How can a binder grip a β-sheet surface where aliphatic and aromatic side chains lie among charged and polar ones? It has to cover the nonpolar groups while leaving the polar ones either water or a hydrogen-bond partner. That was the problem facing a nanobody directed at small ribosomal subunit protein bS6 from Veillonellaceae.

Target sequence: MNKYEVMFIVKVSDEEAIKSAGKLVQDTIVKNGGTVEKVDEWGRRQLAYEVKKQTEGYYFVIDFTMKPENIKELDRVIKIRESIIRHIIVKQDD

Starting nanobody sequence: QVQLQESGGGLVQAGGSLRLSCTTSGFIRRNGIISWFRQAPGEEREFVGEISILSGSTRYADSVKGRFTISRDNAKNTFYLQMNSLKTEDTAVYYCARRLPFGSLTPEENYDPWGQGTQVTVSS

Backbone model:
């Protein structure tokens, strides 16, 4: 079990759609044997560049634990979710 | 509950050097970016430069390129702004602030937290 952080940016839409994207990521972590430690919503922010036709994005940052071998599946699920326009998964230093 | 605190400001002669510190009082996110800003009296805050915590990549405003360098001391969670060849127009209050990747350098609300600032005065 390693400590990770995922930051992801959701297209600005209605509140329920944003919550659905956040839930998808959390559920995927749990389904892959992980534990969600903290969900930190930074909310709506202006983007430096247009990303997938968006000039704003809704930021989530989730701290979690998971086995390293399962990170690829989390990455894959996030990549195919159309409403998630950017993400970064980073292993935390101990 | 990360807090940022600048230190190292003071009075320095033109052509001289000064090193500012930005010290964190909590866990700093690896996806974060530490940016330096400055503000002279009656003027708006001006971007100076920044460092990506994850990659160590730096970026600088044109007005300070070649004179200012940003670095990190991993052991102390401290970020430095080394200022060389100082000019009187570098006189300002200097701030450090944290933002997440991909965000615009402006507006101010893209940063959380901000430090309290440290005064740099460059005499002729």
């Amino acid at each position: 079990m390693n400590k990770y952080e995922v930051m992801f940016i959701v297209k600005v839409s209605d509140e329920e759609a944003i919550k659905s994207a956040g839930k998808l990521v959390q559920d995927t972590i749990v389904k892959n044997g992980g534990t969600v430690e903290k969900v930190d919503e930074w909310g709506r922010r202006q983007l430096a560049y247009e990303v997938k036709k968006q000039t704003e994005g809704y930021y989530f940052v989730i701290d979690f634990t998971m086995k390293p071998e399962n990170i690829k599946e989390l990455d894959r699920v996030i990549k195919i979710r159309e409403s998630i326009i950017r993400h970064i998964i980073v292993k935390q230093d101990d | 509950q990360v807090q940022l605190q600048e230190s190292g400001g003071g009075l320095v002669q033109a052509g001289g050097s000064l090193r500012l510190s930005c010290t964190t009082s909590g866990f700093i996110r690896r996806n974060g970016i530490i940016s330096w800003f400055r503000q002279a009296p009656g003027e708006e805050r001006e971007f100076v430069g920044e460092i990506s915590i994850l990659s160590g990549s730096t970026r600088y405003a044109d007005s300070v390129k070649g004179r200012f360098t940003i670095s990190r001391d991993n052991a102390k969670n401290t970020f430095y702004l080394q200022m060389n060849s100082l000019k009187t127009e570098d006189t300002a209050v200097y701030y450090c602030a944290r933002r997440l990747p991909f965000g615009s350098l402006t507006p101010e609300e893209n940063y959380d937290p901000w430090g309290q600032g440290t005064q740099v005065t460059v005499s002729s």

All structures and binding effects here were computed, and none was measured at the bench. Residues are numbered sequentially along each chain, without an antibody numbering scheme. Each trial mutated the parent sequence, meaning the best nanobody so far, and was judged against it.

The first trial put isoleucine in place of Asp112 in CDR3. The starting nanobody could not be placed reliably on the target, so the aspartate's partners were unknown. The mutation was expected to reduce affinity. The variant's placement was also uncertain, leaving no contacts to explain the result.

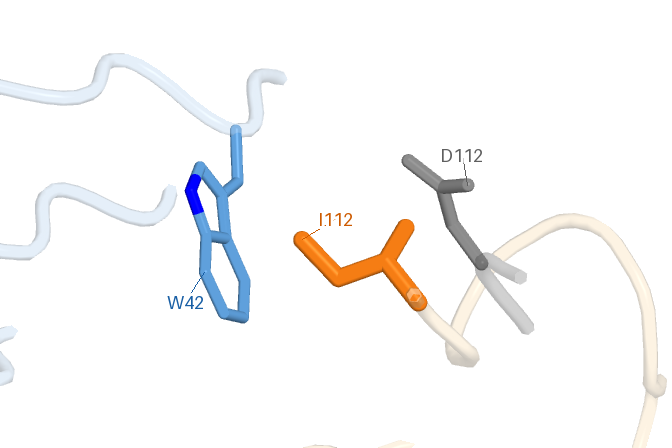
Isoleucine in place of Asp112 near target Trp42, with the old side chain gray, the new one orange and the target blue. Here and below, any dashes link polar atoms that lie close in one sampled model; the text goes by what most predictions agree on, which may be fewer bonds.

Next came serine in place of Arg29 in CDR1 and glycine in place of Phe102 in CDR3, again with no known partners. The pair was computed to be unfavorable. No dependable binding mode emerged, and neither mutation could be singled out.

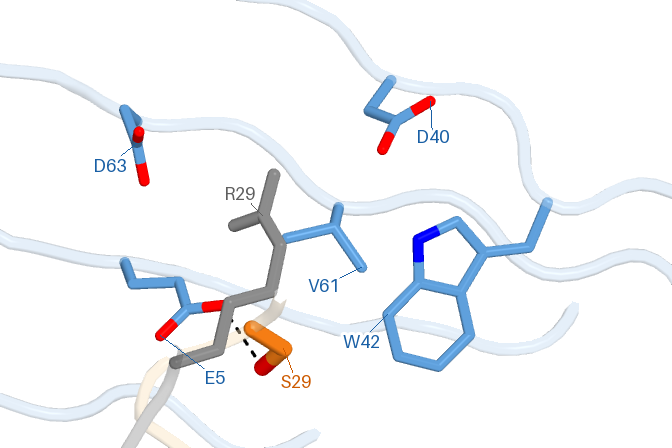
Serine in place of Arg29, with target Glu5, Asp40, Trp42, Val61 and Asp63.

Still working from the starting sequence, the third trial put tyrosine in place of Gly32 in CDR1. This variant was expected to be a stronger binder and became the parent sequence. It had a defined position on the target, with Tyr32 against target Trp42. The added ring probably supplied packing that glycine, lacking a side chain, could not.

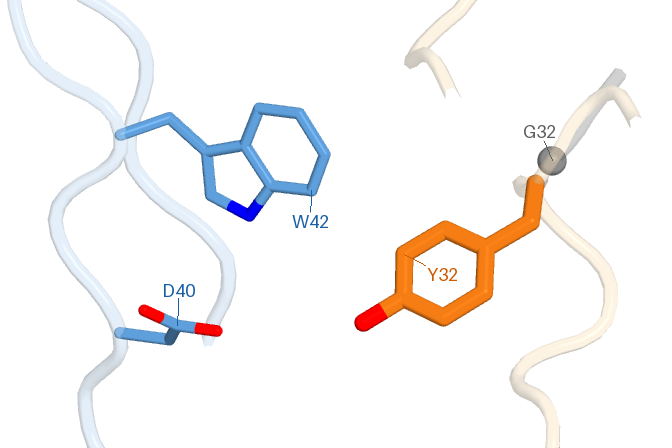
Tyrosine in place of Gly32, with target Asp40 and Trp42.

Proline in place of Leu54 in CDR2 was then combined with glycine in place of Arg98 in CDR3. The leucine had rested on target Val90, and the arginine on target Trp42. The result was expected to be a far weaker binder, and it no longer docked convincingly. Lost packing or altered loop shape at either position could have been responsible.

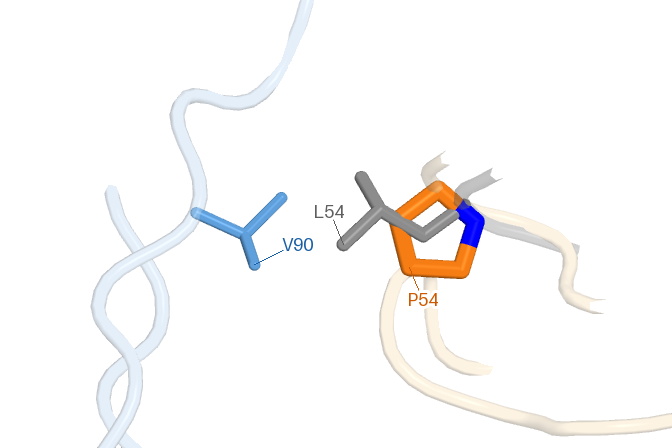
Proline in place of Leu54, beside target Val90.

Serine in place of Arg29 was then tried alone. The arginine had touched target Glu5 and Val61 and formed salt bridges with target Asp40 and Asp63, while lying near the like charge of target Lys38. Predicted affinity was essentially unchanged, so the parent sequence stayed. Serine hydrogen-bonded to target Glu5 and Gln92, and binder Asn31 moved its packing from target Glu5 to Val90. The new bonds and relief of repulsion may have offset the lost salt bridges.

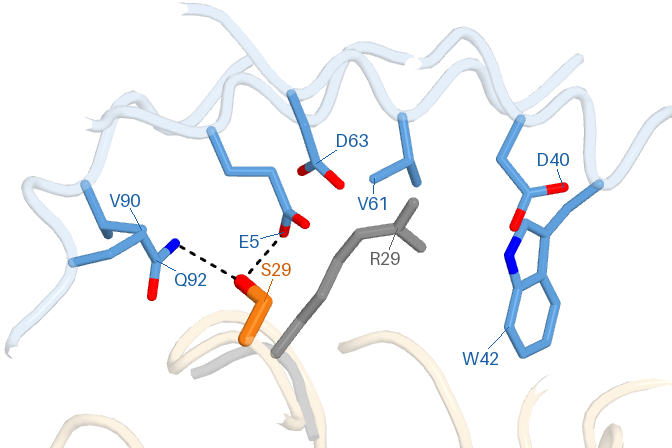
Serine in place of Arg29, with target residues including Glu5, Asp63 and Gln92.

Tyrosine in place of Arg29 offered a neutral ring to the same largely acidic patch. It was computed to be highly unfavorable, and the complex became uncertain. Since serine had shed the charge without penalty, lost salt bridges alone did not explain this.

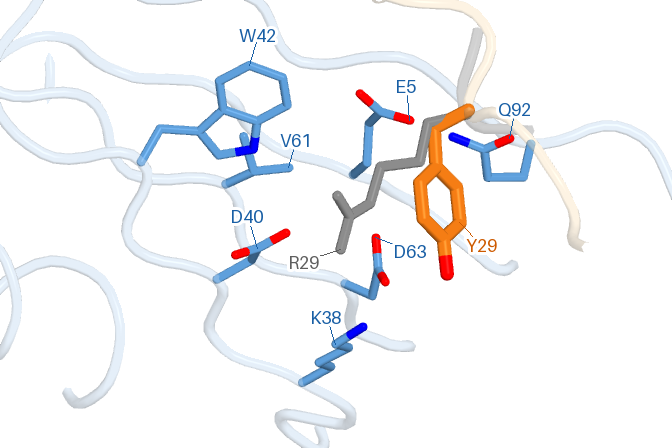
Tyrosine in place of Arg29, overlaid on the parent pose near target Glu5, Lys38, Asp40 and Asp63.

Proline in place of Leu105 changed a CDR3 residue that had no consistent contact with the target. The mutation was expected to enhance affinity and was kept. Proline found no lasting partner either, and binder Asn110 stopped packing against target Arg45. The contacts did not account for the gain, although proline restricts the backbone and may have steadied a useful loop shape.

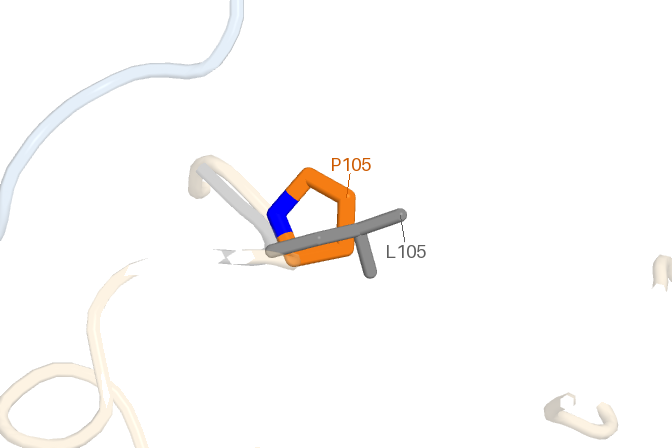
Proline in place of Leu105, with no target residue close enough to be drawn.

The following trial paired tryptophan in place of Arg29 with alanine in place of Gly103. In this parent sequence, the arginine touched target Glu5 and formed a salt bridge with target Asp63, while the glycine backbone hydrogen-bonded to target Tyr59. The combination was computed to be favorable, and both mutations were carried forward. Trp29 made no persistent target contact, and Ala103 preserved the backbone bond. Alanine may have stiffened CDR3, but the two contributions could not be separated.

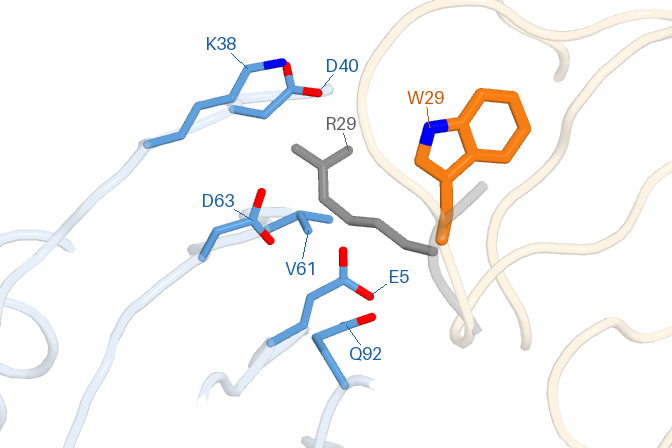
Tryptophan in place of Arg29, with target residues including Glu5, Asp63 and Gln92.

Histidine in place of Leu100 altered a CDR3 side chain nestled among target Met7, Trp42, Tyr59 and Val61. This was expected to reduce affinity sharply, and no reliable complex remained. A flat, polar imidazole was probably a poor match for that hydrophobic cluster.

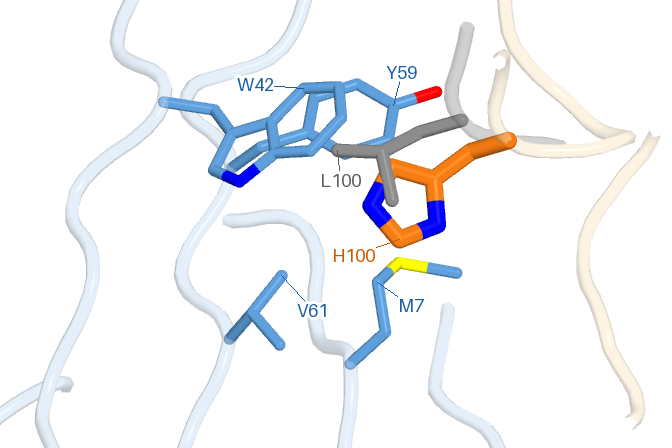
Histidine in place of Leu100, among target Met7, Trp42, Tyr59 and Val61.

Further along CDR3, leucine went in place of Ser104, which had packed against target Gln46 and shared a backbone-to-backbone hydrogen bond with it. The variant was expected to be a much weaker binder. Leucine kept both interactions and also reached target Leu47 and Ala48. However, binder Leu100 lost target Met7 and Val61, and binder Pro107 lost target Gln46. The extra bulk seemed to gain local contacts by unseating other parts of the loop.

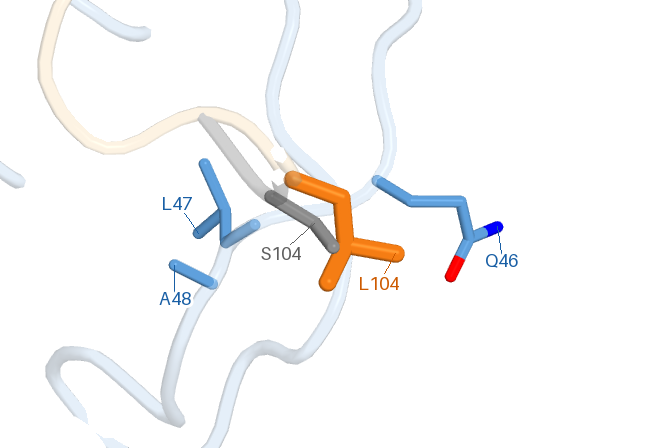
Leucine in place of Ser104, with target Gln46, Leu47 and Ala48.

Glutamine in place of Arg30 was tested with aspartate in place of Glu109. On the target, the arginine had contacted Val90 and Gln92, bonded to the Lys91 backbone and formed a salt bridge with Asp93, whereas the glutamate had only grazed Arg45. The pair was computed to be roughly neutral and was not adopted. Gln30 retained target Val90 and hydrogen-bonded to target Asp93, while the Asp109 backbone bonded to target Arg45. These polar contacts may have compensated for those given up.

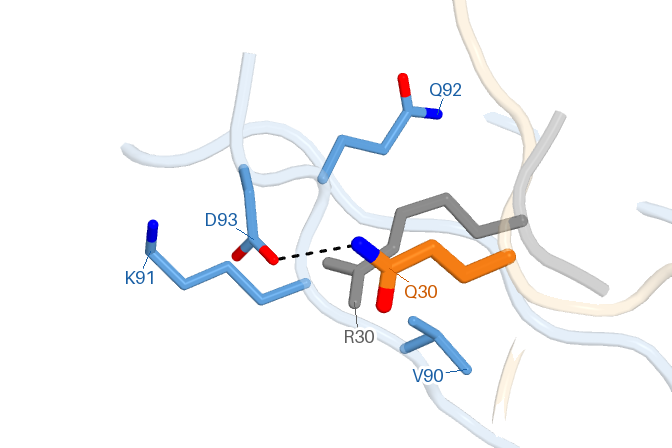
Glutamine in place of Arg30, with target Val90, Lys91, Gln92 and Asp93.

Another trial combined leucine in place of Tyr32 with isoleucine in place of Leu100. Both old residues had touched target Trp42, and Leu100 also met target Met7, Tyr59 and Val61. Together they were expected to reduce affinity greatly. The nanobody shifted, leaving Leu32 without a regular partner and Ile100 against target Trp42, Arg45 and Tyr59. Either losing the ring or reshaping the aliphatic side chain could have disturbed the fit.

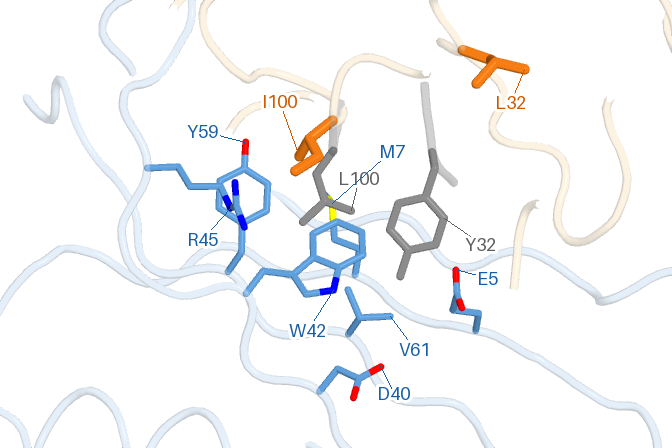
Isoleucine in place of Leu100 and leucine in place of Tyr32, with target residues including Met7, Trp42, Arg45 and Tyr59.

Aspartate in place of Asn31 then accompanied glycine in place of Ser104. The asparagine had hydrogen-bonded to target Glu5 and touched target Val90, and the serine had engaged target Gln46. This variant was computed to be strongly unfavorable. Asp31 lay against target Ile88 instead, Gly104 kept only the backbone bond, and binder Tyr32 and Leu54 lost their packing. Repulsion from target Glu5 and a looser CDR3 were both plausible causes.

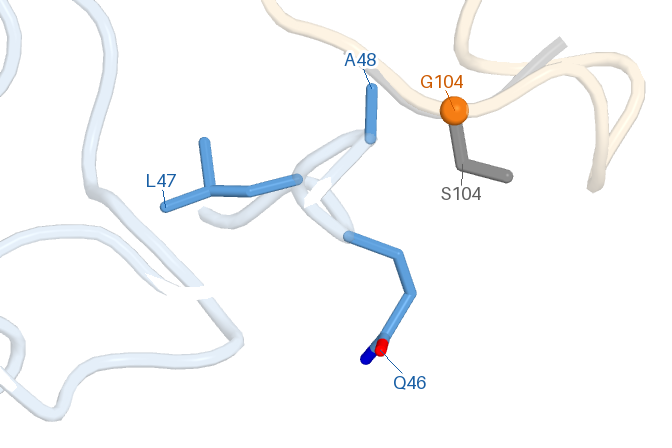
Glycine in place of Ser104, with target Gln46, Leu47 and Ala48.

Isoleucine in place of Ser104 changed that same neighbor of target Gln46 on its own. A far weaker binder was predicted. Like leucine, isoleucine held the backbone bond and added target Leu47 and Ala48, while binder Leu100 and Pro107 lost the same contacts as before. The repeated pattern suggested that a bulky hydrophobic group here interfered with the seating of CDR3.

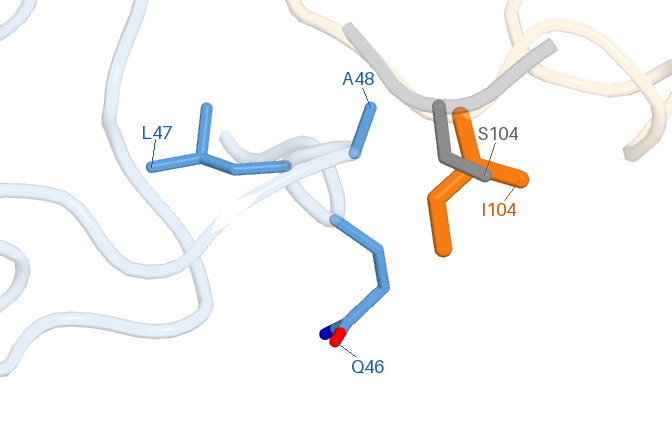
Isoleucine in place of Ser104, beside target Gln46, Leu47 and Ala48.

Isoleucine in place of Leu100 was next examined alone, where leucine had contacted target Met7, Trp42, Tyr59 and Val61. It was expected to reduce affinity steeply. The nanobody again shifted, with Ile100 exchanging target Met7 and Val61 for Arg45, and binder Tyr32 leaving target Trp42. This mutation was therefore sufficient for a large predicted loss. Because the two side chains are isomers, the position of the branch apparently mattered, and hydrophobicity was not enough.

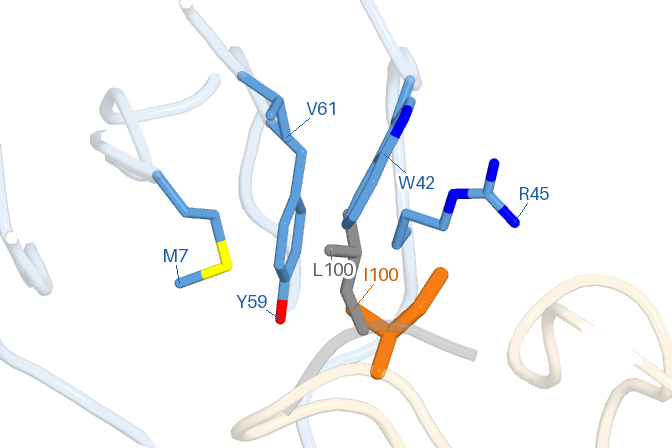
Isoleucine in place of Leu100, with target Met7, Trp42, Arg45, Tyr59 and Val61.

Lysine in place of Phe102 replaced a residue whose side chain lay against target Met7, Ile9, Arg86 and Ile88, and whose backbone bonded to that of target Ala48. The mutation was computed to be very unfavorable, with no trustworthy placement. Lysine probably could not reproduce the ring's packing, and it would have brought positive charge near target Arg86.

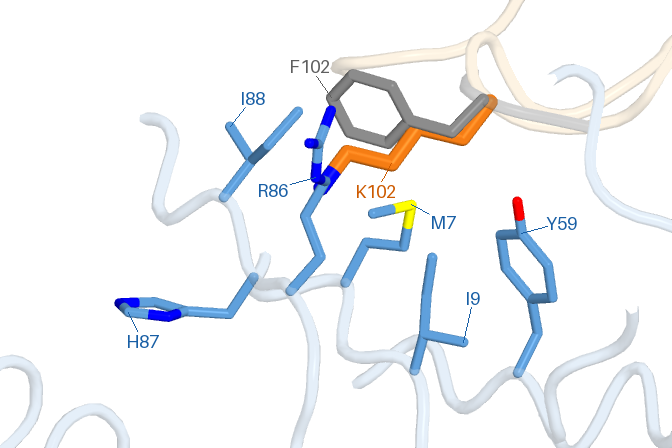
Lysine in place of Phe102, overlaid on the parent pose near target Met7, Ile9, Arg86 and Ile88.

Serine in place of Trp29 exchanged a large CDR1 side chain that had no stable target partner for a small one. The variant was expected to be a stronger binder and was retained. Ser29 hydrogen-bonded to target Glu5, although binder Arg98 lost its contact with target Trp42. A hydroxyl with a partner likely suited this polar spot better than an unengaged indole.

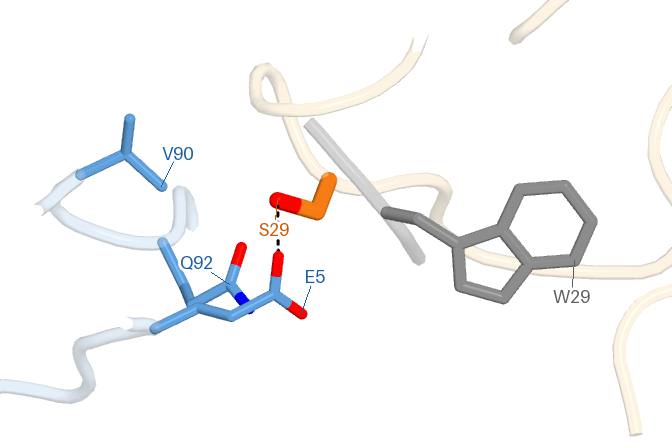
Serine in place of Trp29, with target Glu5, Val90 and Gln92.

That variant was the best overall, differing from the start by Ser29, Tyr32, Ala103 and Pro105. It was expected to be a far stronger binder than the starting nanobody, though its interface was modelled with only moderate confidence.

Final nanobody sequence: QVQLQESGGGLVQAGGSLRLSCTTSGFISRNYIISWFRQAPGEEREFVGEISILSGSTRYADSVKGRFTISRDNAKNTFYLQMNSLKTEDTAVYYCARRLPFASPTPEENYDPWGQGTQVTVSS

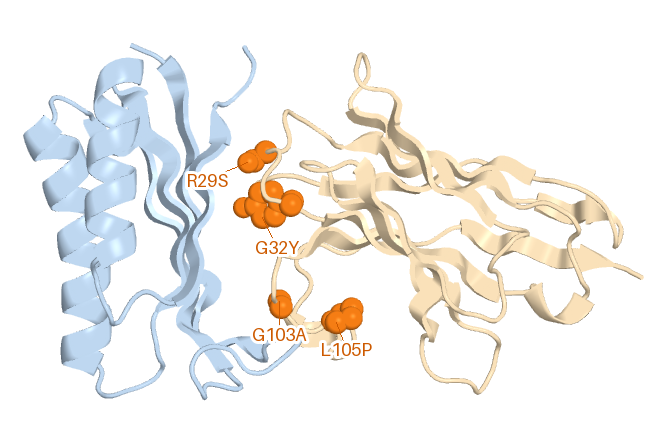
The final complex, with the target pale blue, the binder pale orange and the side chains that differ from the start as orange spheres.

For this target, the predictions favored a binder anchored through CDR3. They called for leucine at position 100 against target Met7, Trp42, Tyr59 and Val61, and a nonpolar ring, phenylalanine, at 102 against target Met7, Ile9, Arg86 and Ile88. Around these anchors, the binder backbone hydrogen-bonded to target Tyr59, Ala48 and Gln46. That loop fared best with small residues at 103 and 104, alanine and serine, followed by proline at 105.

In CDR1, the predictions favored tyrosine at 32 against target Trp42, with neutral polar side chains at 29 and 31 bonding to target Glu5. Binder positions 30 and 109 tolerated a paired polar exchange. The changes to avoid, by these predictions, were histidine or β-branched isoleucine at 100, lysine at 102, tyrosine at 29, and bulky aliphatic residues at 104, even though those added contacts of their own.